# Variants of a minibinder against a lytic cellulose monooxygenase

The target is a lytic cellulose monooxygenase (C4-dehydrogenating) from sordariomyceta.

Target sequence: MRFDLLALSAFAPLVAAHGAVTSYIIDGTTYPGYEGFSPASSPKTIQFQWPNYDPTMTVSDAKMRCNGGTSAQLSATVQAGSNVTAVWKQWTHEQGPVQVWLFKCPGAFGSSCKGDGKGWFKIDEMGMWGGKLNSANWGTALIVKNHQWSSEIPKNMAPGNYLIRHELLALHQANTPQFYAECAQIVVQGSGNAVPPSDYLYSIPTYAPQNDPGVTIDIYSSKATTYTPPGGRVWSGFQF

Starting binder sequence: MDLKEYKKEVLDMYEELQRLLKEKLKTSDDPDSIKVLIKLLKTKADNLTDDKDEVSNFAKEIRRMMKEEFGL

All structures and effects on binding described here are computed predictions, and none has been measured.

1. With E68L, predicted binding weakens sharply relative to the starting design, the first parent. Glu68, in binder helix 3, forms a salt bridge with target Lys145, hydrogen-bonds to Asn146 and rests against Leu142. Leucine can make neither polar interaction, which may explain why the variant has no reliable placement on the target.

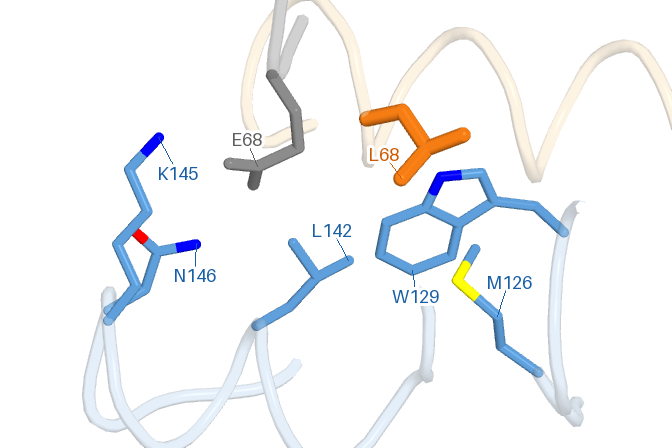
E68L, with the old side chain in gray, the new one in orange, and target residues including Leu142, Lys145 and Asn146 in blue. These views use one predicted model apiece and draw its polar contacts as dashes; only those that persist from model to model count as bonds in the text.

2. For T27V, modelled binding deteriorates greatly versus the parent. Thr27, in binder helix 1, has no consistent contact with the target, yet the valine variant lacks a well-defined bound arrangement. The contacts do not explain this loss.

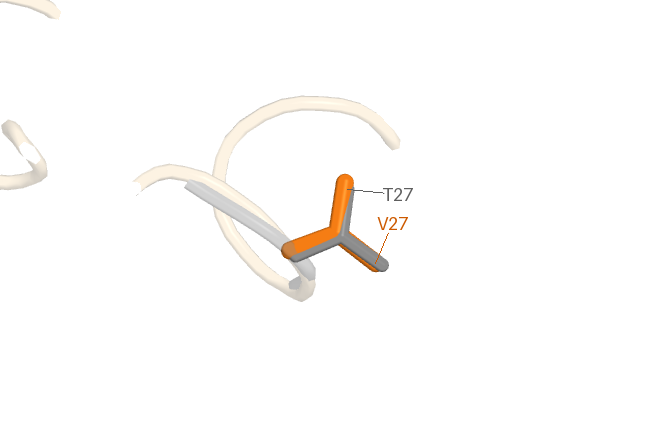
T27V superimposed on the parent's pose, with no target residue near enough to draw.

3. The prediction for D2W is that binding is far down. Asp2, in the binder's N-terminal loop, only grazes target Phe240, and the variant cannot be placed with confidence. A bulky indole may be hard to accommodate here.

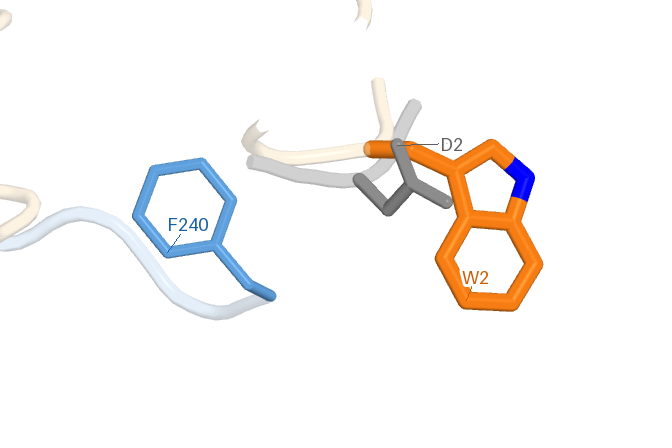
D2W beside target Phe240.

4. Variant Y6V gives a large loss of predicted affinity. Tyr6, in binder helix 1, lies against target Phe238, whereas valine touches Phe240 instead. Binder Lys52 also loses its hydrogen bond to the Phe238 backbone. The small side chain probably cannot replace the aromatic ring in holding this target loop.

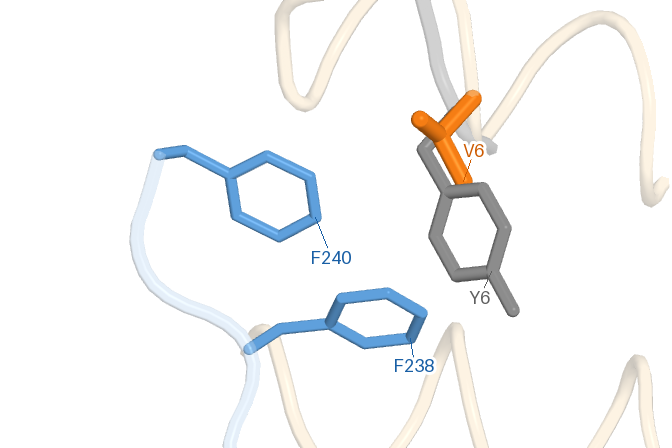
Y6V with target Phe238 and Phe240.

5. When introduced into this binder, R64I is predicted to impair binding severely. Arg64, in helix 3, forms a salt bridge with target Asp124, hydrogen-bonds to the Ser150 backbone and lies along Met126, Leu142 and Trp149. The variant has no dependable pose, suggesting that this parent relies on arginine's reach or polar tip.

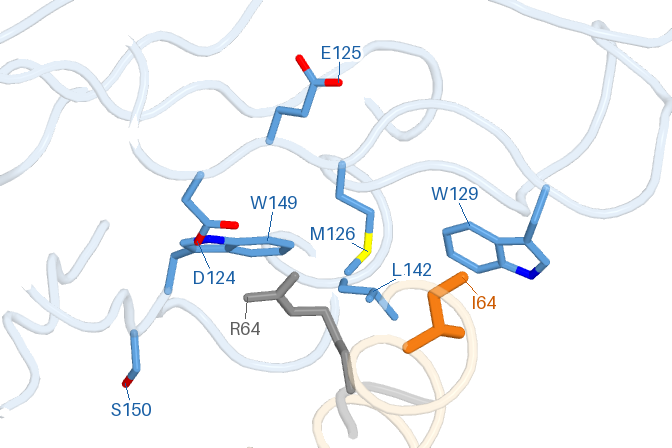
R64I among target residues including Asp124, Met126, Leu142, Trp149 and Ser150.

6. As a result of R64Y, expected affinity decreases steeply, and the binder's position becomes uncertain. Tyrosine is large and can hydrogen-bond, but its rigid, neutral ring cannot form the salt bridge with target Asp124. Bulk alone appears to be a poor substitute for arginine.

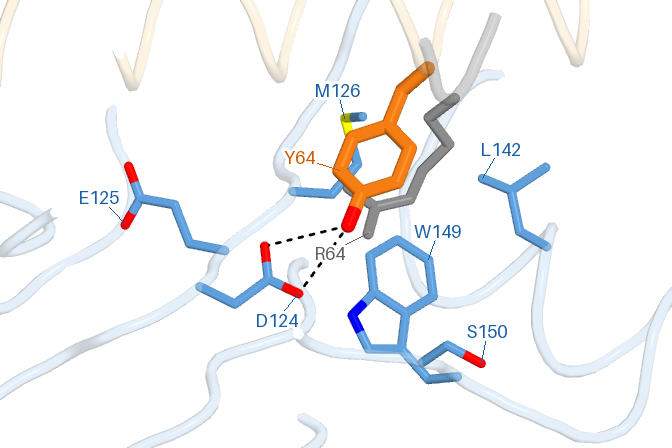
R64Y with nearby target residues, including Asp124, Met126, Trp149 and Ser150.

7. With D2T, predicted binding improves, and this variant becomes the parent. Threonine, like aspartate, only brushes target Phe240, while Met65 in binder helix 3 gains a contact with target Met126. A small neutral residue may suit the terminal loop, but the local contacts offer no clear cause.

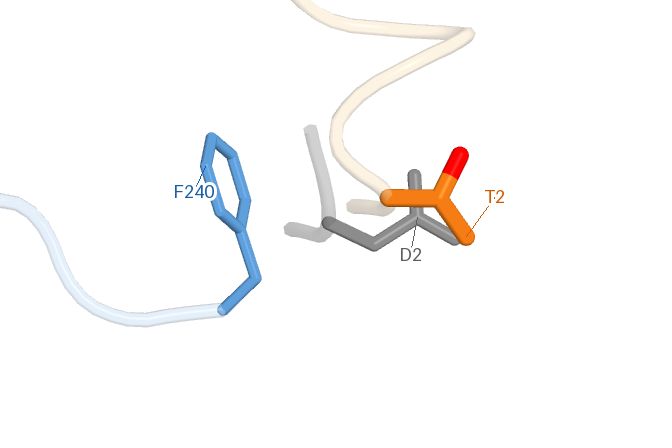
D2T next to target Phe240.

8. For R64I, now on the D2T parent, modelled binding again deteriorates greatly. Arg64 still links target Asp124 and the Ser150 backbone while covering Met126, Leu142 and Trp149, and isoleucine again yields no reliable complex. D2T evidently does not make this replacement tolerable.

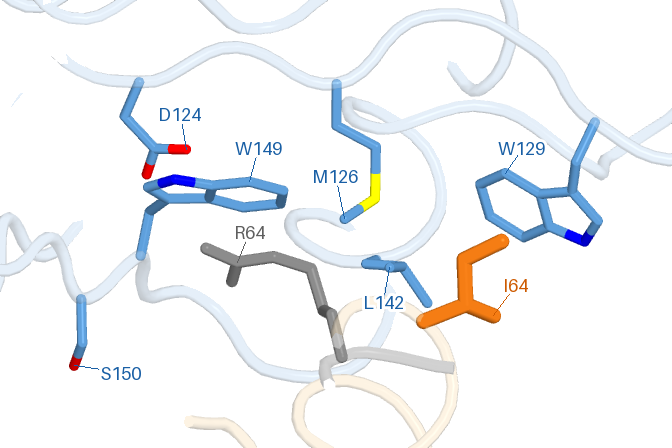
R64I with target Asp124, Met126, Trp129, Leu142, Trp149 and Ser150.

9. The prediction for E68Q is that binding is down. Glutamine keeps the contact with target Leu142 and the hydrogen bond to Asn146, but gives up the salt bridge with Lys145. Binder Asn57 also loses a hydrogen bond to the backbone of target Val234. Because glutamine nearly matches glutamate in shape, this result and E68L together suggest that the negative charge matters.

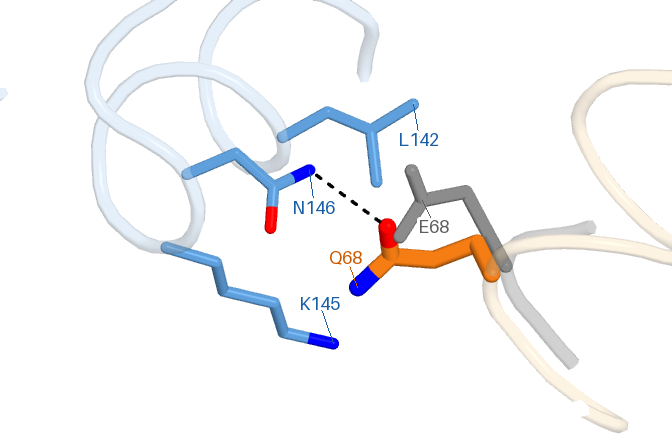
E68Q with target Leu142, Lys145 and Asn146.

10. Variant D51L gives a large loss of predicted affinity. Asp51, in the binder loop before helix 3, pairs with target Arg233, and the leucine variant has no trustworthy bound pose. Removal of that salt bridge is a likely cause, although a change in loop shape could also contribute.

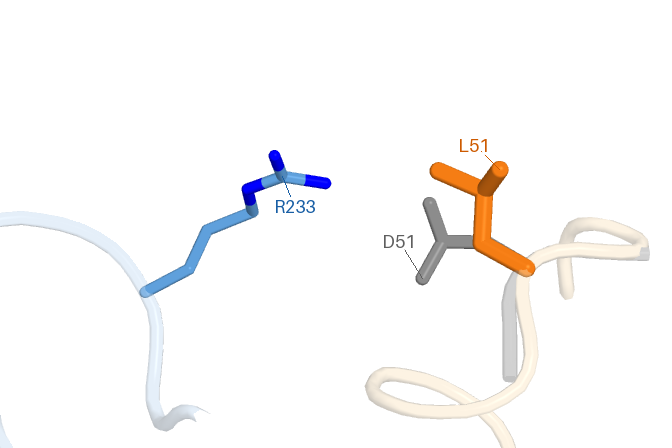
D51L overlaid on the parent's pose, with target Arg233.

11. When introduced into this binder, S56A improves predicted binding, making D2T+S56A the parent. Ser56, in helix 3, lightly touches target Ser236 and Phe238, and alanine keeps only the slight contact with Ser236. Elsewhere, binder Lys60 gains a salt bridge with target Asp124, while binder Met65 loses contact with target Met126. Alanine favors helices and has no hydroxyl needing a partner, either of which could help at this site.

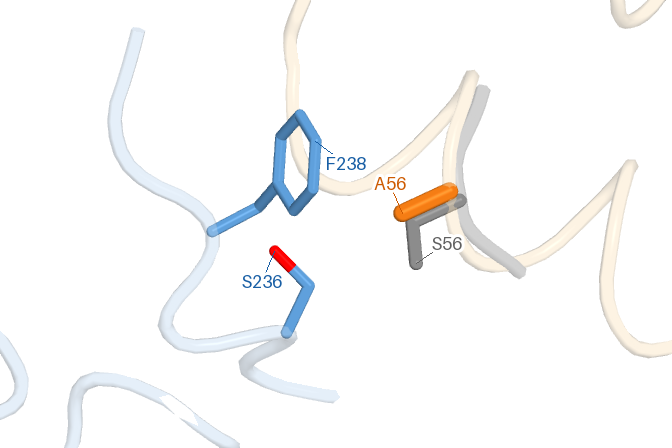
S56A with target Ser236 and Phe238.

12. As a result of L40Y, expected affinity increases, and the replacement is carried forward. Leu40, in binder helix 2, meets target Gly130, whereas tyrosine lies against Trp129. Binder Val36 now reaches Gly130, and binder Met65 regains target Met126. In exchange, binder Lys60 loses its salt bridge with Asp124, and binder Arg64 and Glu69 lose contact with target Leu142 and Trp129, respectively. An aromatic ring against the tryptophan, together with the adjusted packing, plausibly outweighs these losses.

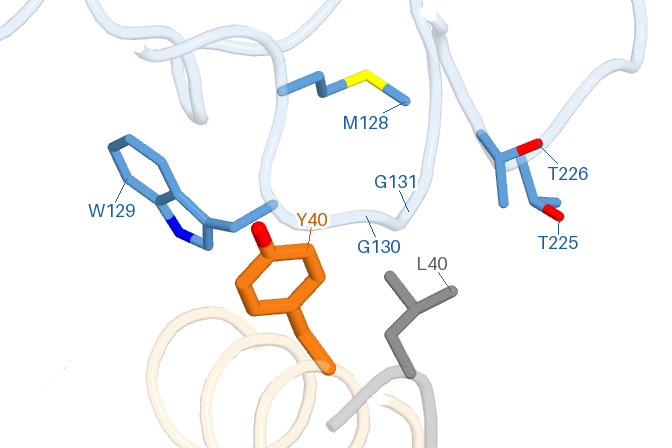
L40Y near target residues including Met128, Trp129, Gly130 and Gly131.

13. With R64V, predicted binding holds steady, and the parent is retained. Valine keeps the contacts with target Met126 and Trp149 but lacks arginine's bonds to Asp124 and Ser150. Binder Asp53 also loses its packing against target Ser236, and binder Asn57 its hydrogen bond to target Val234. The contrast with isoleucine and tyrosine may mean that a parent carrying S56A+L40Y depends less on arginine. However, both side chain and parent differ, so valine may simply fit better.

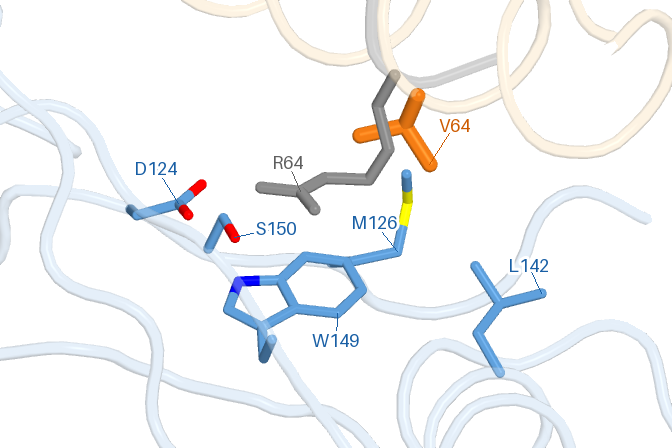
R64V with target Asp124, Met126, Leu142, Trp149 and Ser150.

14. For L3W, modelled binding is about level with the parent, which stays in place. Leucine and tryptophan at this position in binder helix 1 both contact target Phe240. The larger ring finds no additional partner, which may be why it adds nothing.

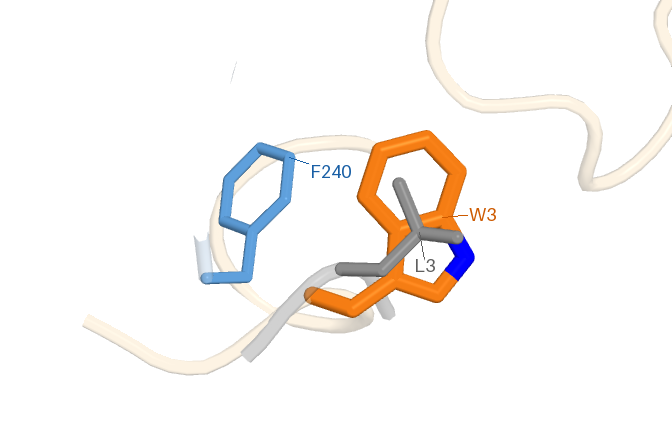
L3W beside target Phe240.

15. The prediction for T2E is that binding is flat, so binder Thr2 remains. Both residues make only glancing contact with target Phe240. Tolerance of glutamate argues against crediting the earlier D2T gain simply to the removal of a negative charge.

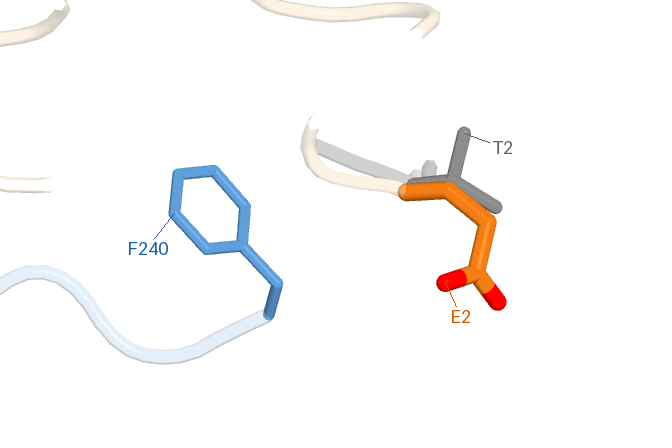
T2E near target Phe240.

16. Variant K52E gives parity in predicted affinity and is not adopted. Lys52, in binder helix 3, hydrogen-bonds to the backbone of target Phe238 and leans on Phe240, and glutamate keeps only the latter contact. Neither that bond nor the positive charge seems essential in this parent.

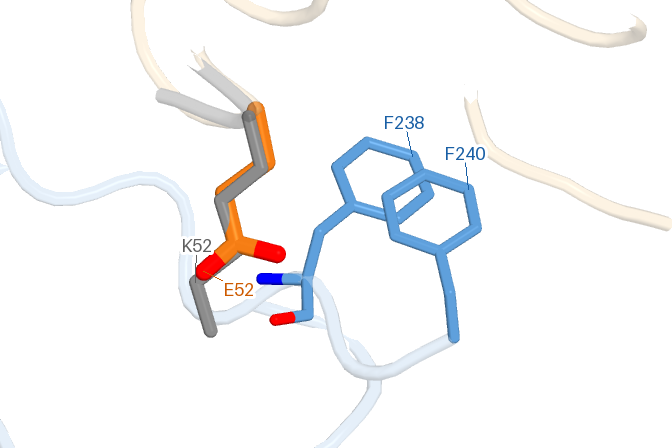
K52E with target Phe238 and Phe240.

17. When introduced into this binder, L3I has no appreciable effect on predicted binding, and Leu3 is kept. Isoleucine preserves the contact with target Phe240, although binder Lys52 no longer touches that ring. Together with L3W, this suggests that position 3 accepts hydrophobic side chains of quite different shapes.

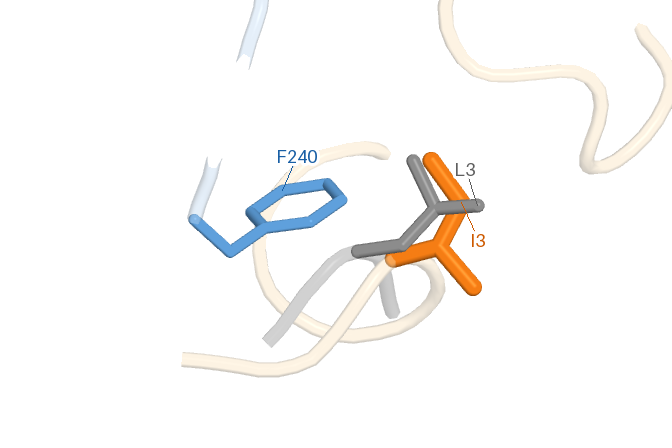
L3I alongside target Phe240.

The best design overall is D2T+S56A+L40Y, which has a confidently modelled interface and far better predicted binding than the starting design.

Final binder sequence: MTLKEYKKEVLDMYEELQRLLKEKLKTSDDPDSIKVLIKYLKTKADNLTDDKDEVANFAKEIRRMMKEEFGL

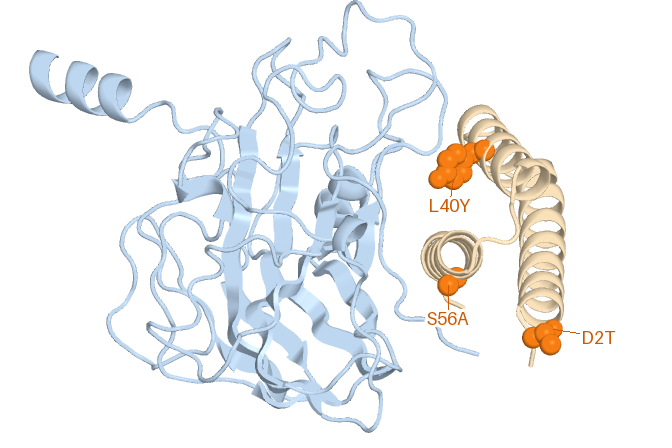
The whole final complex, with the target in pale blue, the binder in pale orange and the side chains of D2T+S56A+L40Y as orange spheres.

Against this target, the predictions favor a binder that presents matching charges on helix 3 and the loop before it: Asp51 for target Arg233, and Glu68 for target Lys145 and Asn146. Binder Arg64 is the safest choice opposite target Asp124, Met126 and Trp149, although valine is tolerated in the final design. Binder Asp53, Asn57 and Lys60 add hydrogen bonds to the target, but no variant tests them directly.

Around these polar contacts, the predictions favor aromatic side chains against the target's aromatic loop residues, with binder Tyr6 on Phe238 and Phe240 and binder Tyr40 on Trp129. Alanine is preferred to serine at binder position 56, where it meets target Phe238 in the final complex. Position 3 accepts leucine, isoleucine or tryptophan, position 52 lysine or glutamate, and position 2 threonine or glutamate.

The predictions argue against removing the charge at binder positions 51 or 68, shrinking Tyr6 to valine and, at least in the earlier parents, placing isoleucine or tyrosine at 64. They also disfavor tryptophan at 2 and valine at 27, so a position with little or no target contact is not necessarily free to change.